Designing a nanobody against the putative HNH nuclease YajD

Our target is YajD, a putative HNH nuclease from Bacillota. Here is its sequence, which may cover just one domain of the protein: MLKKTCKCGTIISYEKQHCNKCLAEIEKKRKEHQKKYDQEIRYKRDKKYHVFYKSDEWKRVKTLALVRDKGLCQWCLKEGRVRSADVVHHIQEIKKMWEKRLSLDNLVSLCHECHNRHHNKR

Our binder is a nanobody, and it starts out like this: EVQLVESGGGLVQPGGSLTLSCAASGFTFSTYIMAWYRQAPGKKRELVAGISDSGNTGYMDSVKGRFTISRDNAKNSVYLQMNSLRAEDTAVYYCAAIGVGKSGDFYWGQGTLVTVSS

The site combines helix and loop. Along a helical stretch, the target presents Lys59, Thr63, Leu66 and Val67, while its loops contribute Lys70, Ser84, Ala85 and Leu104. The nanobody meets this surface with all three CDR loops and part of its framework. Residues are numbered sequentially along each chain, without an antibody numbering scheme.

All the structures and binding outcomes here are computed, not measured. In each round we compare one edit with the best design so far, which we call the reference.

We begin in CDR3 with G101E, which comes out behind in the prediction. The binder's Gly101 makes a backbone-to-backbone hydrogen bond with the target's Ala85. With glutamate there, the complex cannot be modelled reliably, so we have no new contacts to inspect. Perhaps the loop needs glycine's flexibility or small size.

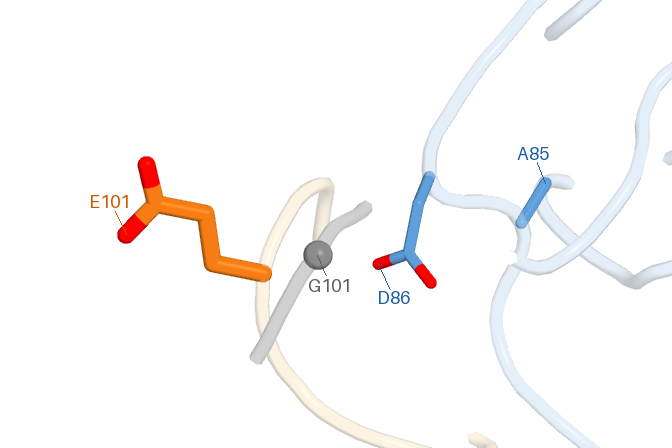
The G101E edit near the target's Ala85 and Asp86, with the old side chain in gray, the new one in orange and target residues in blue. Each close-up shows one of several predicted models, with close polar atoms joined by dashes; a bond that most other predictions lack is treated as absent in the text.

I98Q, also in CDR3, ranks worse. The binder's Ile98 rests against the target's Val67 and Lys70, and the glutamine variant gives no trustworthy arrangement to compare. A polar amide is plausibly a poor partner for valine and the hydrocarbon stem of lysine.

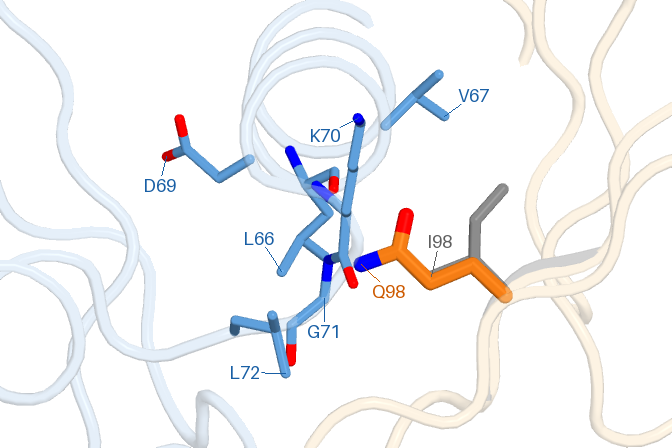
I98Q, laid onto the earlier design's pose, with target residues including Val67 and Lys70.

Further along CDR3 we try G104T, and the predicted effect is large and positive. Gly104 offers a backbone hydrogen bond to the target's Ser84. In its place, threonine nestles against the target's Leu72, Val82, Arg83 and Ser84. The likely explanation is that a small branched side chain fills space that glycine leaves empty. This variant becomes the reference.

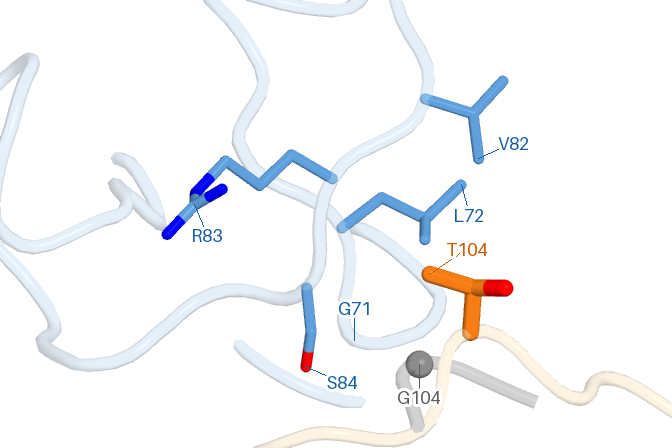
G104T among the target's Gly71, Leu72, Val82, Arg83 and Ser84.

In CDR1, I33L comes out ahead in the prediction. Isoleucine touches the target's Leu66, and leucine keeps that contact while also reaching Val67. The two side chains are the same size, so moving the branch further from the backbone appears to improve the fit to this hydrophobic patch. We carry Leu33 forward alongside Thr104.

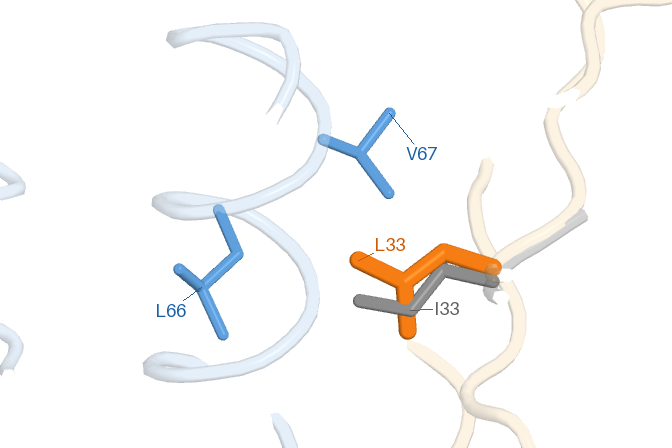
I33L beside the target's Leu66 and Val67.

The next round, T104G, ranks worse. Threonine's contacts with the target's Leu72, Val82, Arg83 and Ser84 give way to a faint brush of glycine against Leu72. This supports the idea that the side chain matters, with Leu33 present too, and Thr104 stays.

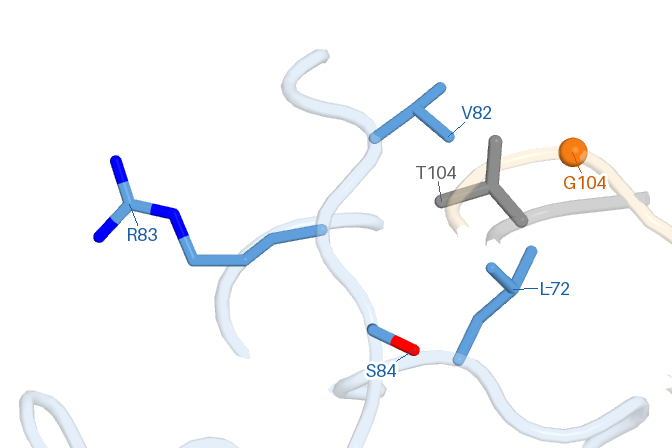
T104G with the target's Leu72, Val82, Arg83 and Ser84.

With I98N, the predicted effect is negative. Asparagine still lies against the target's Lys70, but it loses isoleucine's contact with Val67. Both amides tried here have fallen behind, which suggests that the position needs a hydrophobic side chain. We keep Ile98.

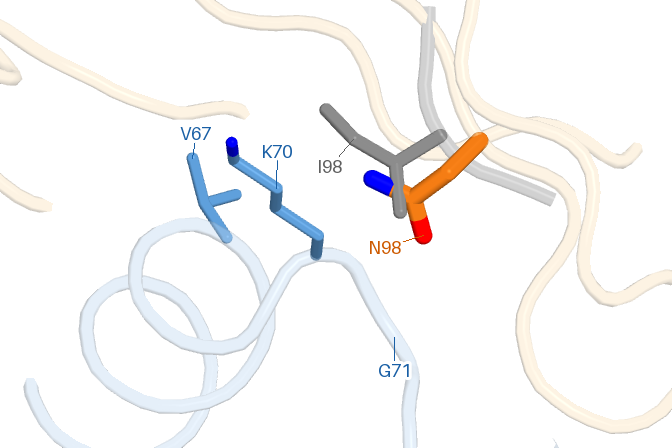
I98N near the target's Val67, Lys70 and Gly71.

Moving to CDR2, S52R comes out behind in the prediction. The binder's Ser52 sits against the target's Thr63. Arginine preserves that contact but brings its positive charge close to the target's Lys62. Repulsion is a reasonable explanation, and the extra bulk may contribute.

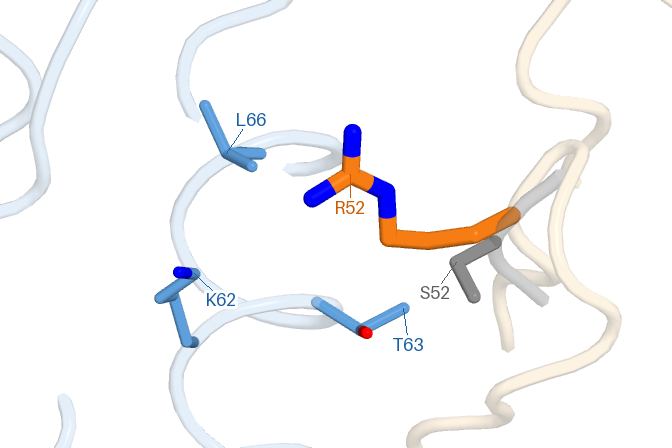
S52R with the target's Lys62, Thr63 and Leu66.

N56Y, in the same loop, ranks better. The binder's Asn56 contacts only the target's Lys59. Tyrosine lies against Asp56, Lys59 and Arg60 on the target, and forms a hydrogen bond with that aspartate, which happens to share its number. Tyrosine probably suits this charged patch because its ring can cover the long side chains while it also offers a polar group. Tyr56 joins the reference.

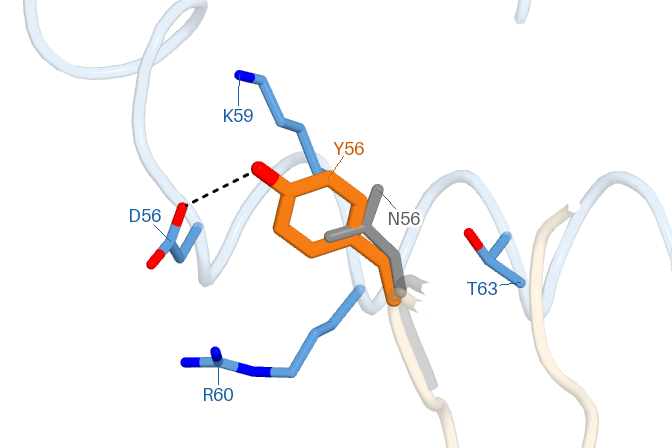
N56Y alongside the target's Asp56, Lys59, Arg60 and Thr63.

At the same position, Y56D has a negative predicted effect. The new aspartate touches the target's Lys59, but the hydrogen bond and the contacts with the target's Asp56 and Arg60 are gone. A negative charge near lysine does not seem to make up for the lost ring.

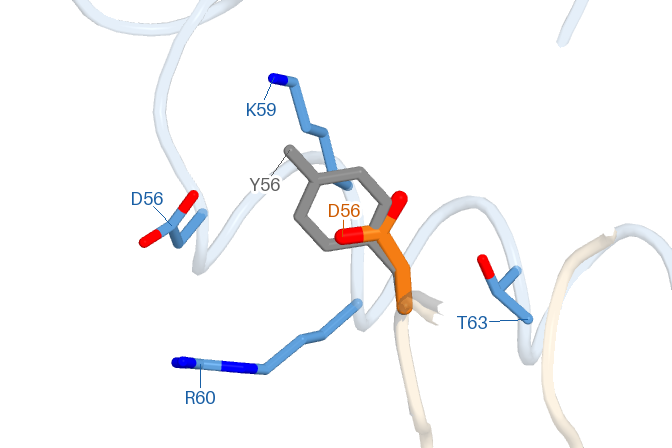
Y56D alongside the target's Asp56, Lys59, Arg60 and Thr63.

Now S52V, which ranks far worse. Valine touches the target's Thr63 just as serine does, and the differences appear elsewhere. The binder's Ala35 loses contact with the target's Val67, and the binder's Tyr56 with the target's Arg60. We can infer that even a modestly larger, branched side chain may shift how the nanobody sits. Ser52 stays.

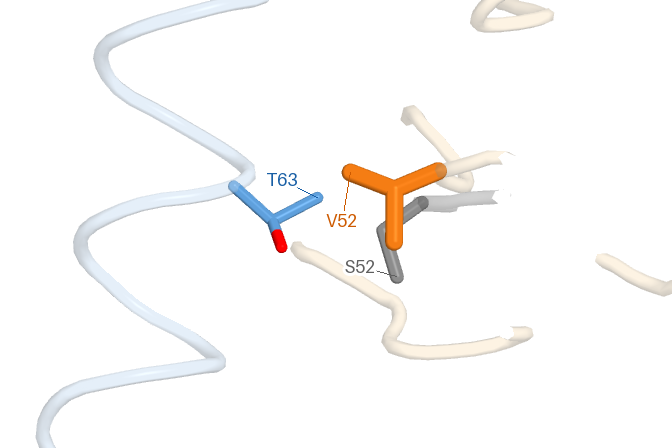
S52V next to the target's Thr63.

Y56R comes out far behind in the prediction. Arginine forms a salt bridge with the target's Asp56 and still touches Lys59, but it puts like charges close together there and gives up tyrosine's contact with the target's Arg60. On a patch of mixed charge, a salt bridge can apparently cost more than it returns. The reference keeps Tyr56.

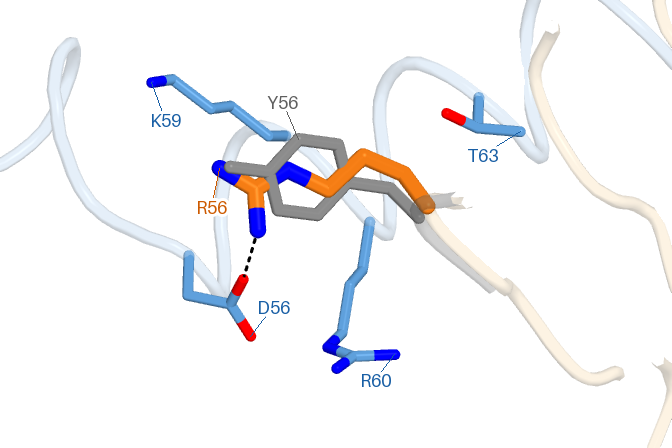
Y56R alongside the target's Asp56, Lys59, Arg60 and Thr63.

Back in CDR3, S103E ranks worse. Although the binder's Ser103 has a backbone hydrogen bond to the target's Ser84 in the starting design, it only grazes that residue in the current reference. Glutamate does the same, so the contacts do not explain the drop.

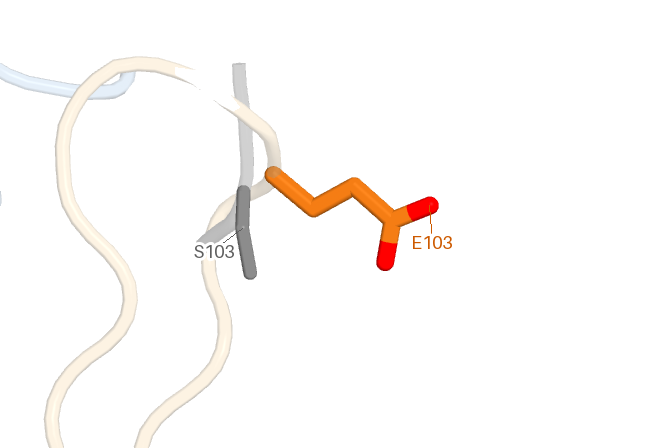
S103E, with no target residue near enough to be drawn.

For S103T, the predicted effect is neutral. Serine's glancing contact with the target's Ser84 becomes a hydrogen bond from the threonine backbone. An added hydrogen bond in a model need not improve the ranking, and the reference is unchanged.

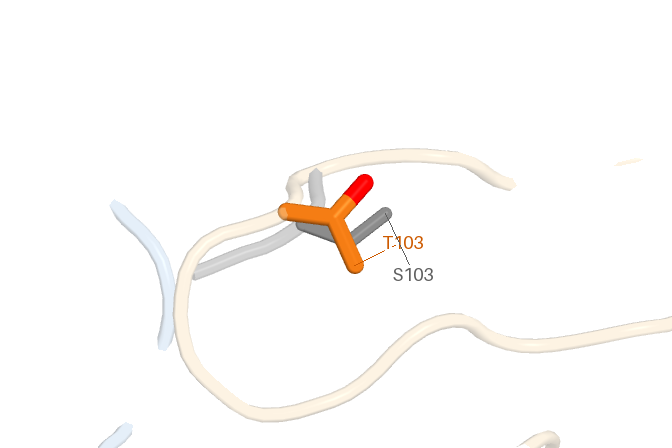
S103T, with no target residue within drawing range.

M34L, in CDR1, comes out about level. Methionine and leucine each only skim the target's Val67, so this exchange of hydrophobic side chains probably alters little that the target meets. We stay with Met34.

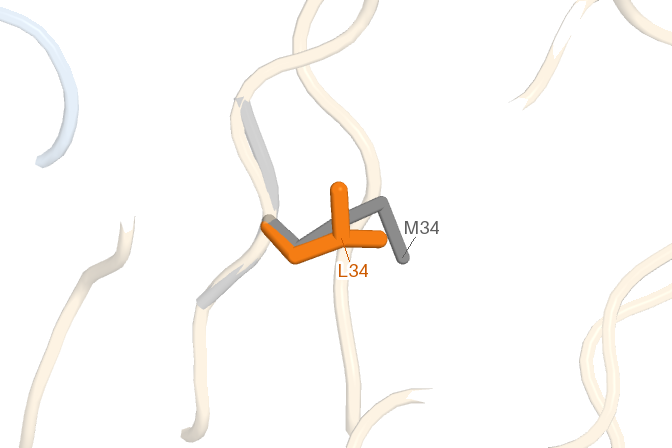
M34L, with no target residue close enough to appear.

In CDR2, Y59F ranks about the same as the reference. Either ring makes only marginal contact with the target's Leu64, which suggests that the hydroxyl of the binder's Tyr59 does little at the interface. The edit is not carried forward.

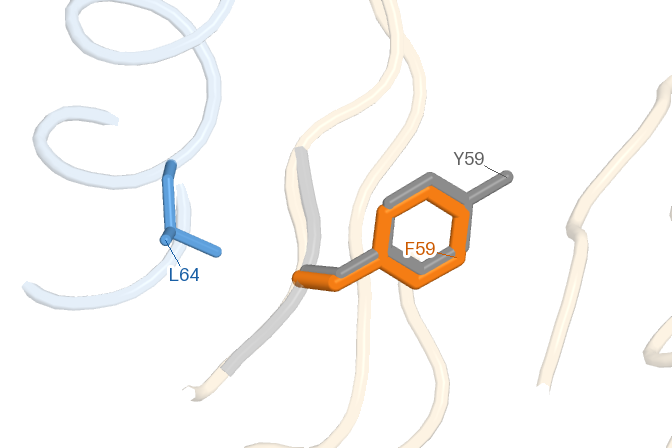
Y59F near the target's Leu64.

F106H, in CDR3, leaves the prediction essentially unchanged. Histidine leans on the target's Lys70 as phenylalanine does, and the binder's Trp108 gains a contact with that lysine too. Either ring seems able to serve, though the tryptophan may be compensating. We retain Phe106.

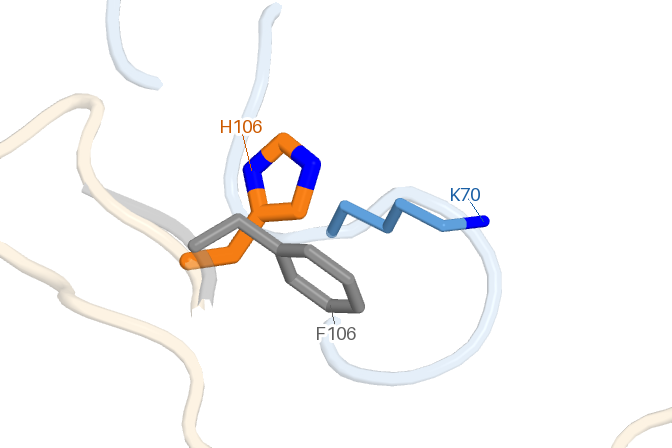
F106H beside the target's Lys70.

With S103N, the ranking holds about steady. Asparagine, like serine, scarcely reaches the target's Ser84. Next door, the binder's Thr104 loses its contact with the target's Arg83, apparently at little cost. Ser103 remains in the reference.

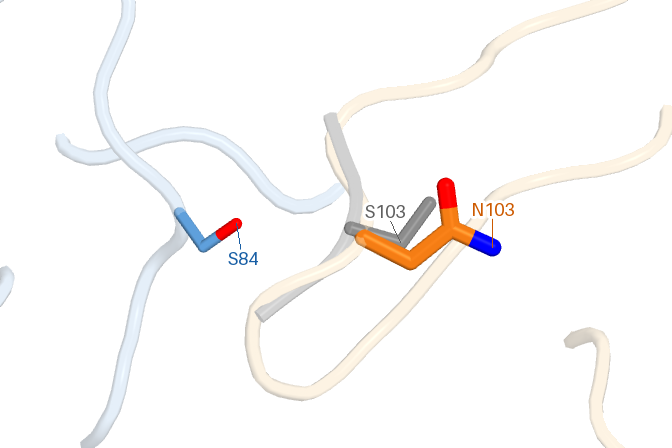
S103N near the target's Ser84.

The best design overall is therefore I33L/N56Y/G104T. It ranks far better than the starting nanobody, and its interface is predicted with confidence. Here is its sequence: EVQLVESGGGLVQPGGSLTLSCAASGFTFSTYLMAWYRQAPGKKRELVAGISDSGYTGYMDSVKGRFTISRDNAKNSVYLQMNSLRAEDTAVYYCAAIGVGKSTDFYWGQGTLVTVSS

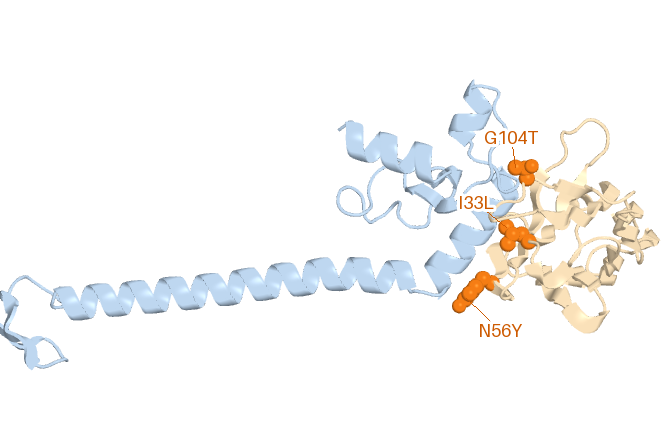
The whole final complex, with the target in pale blue, the binder in pale orange and the side chains changed by I33L/N56Y/G104T as orange spheres.

So what does this target want from a binder? The predictions favor a close hydrophobic fit around the target's Val67. The binder's Leu33 spans it and Leu66, while Ile98 spans it and Lys70. The binder's Ala35, Tyr37 and Leu47 gather around the same valine, with Tyr37 hydrogen bonding to its backbone, and the binder's Met60 meets the target's Leu64 and Leu104. Those four binder positions are never edited, so their roles rest on the modelled structure alone.

Around that core, the predictions favor tyrosine at binder position 56, covering the target's Asp56, Lys59 and Arg60, and threonine at 104, fitting against the target's Leu72 and its loop from Val82 to Ser84. They prefer a small serine at binder position 52 and glycine at 101, whose backbone hydrogen bond goes to the target's Ser84 in the final design. At binder position 106, either phenylalanine or histidine serves against the target's Lys70. Conservative edits at binder positions 34, 59 and 103 make little difference.

What the predictions steer us away from in the binder is a polar amide at 98, a larger side chain at 52, a charge of either sign at 56, glutamate at 101 or 103, and the loss of the side chain at 104. Although this site carries plenty of charge, every edit that adds a charge ranks worse, and the predicted gains come from uncharged side chains that reach more of the target's surface.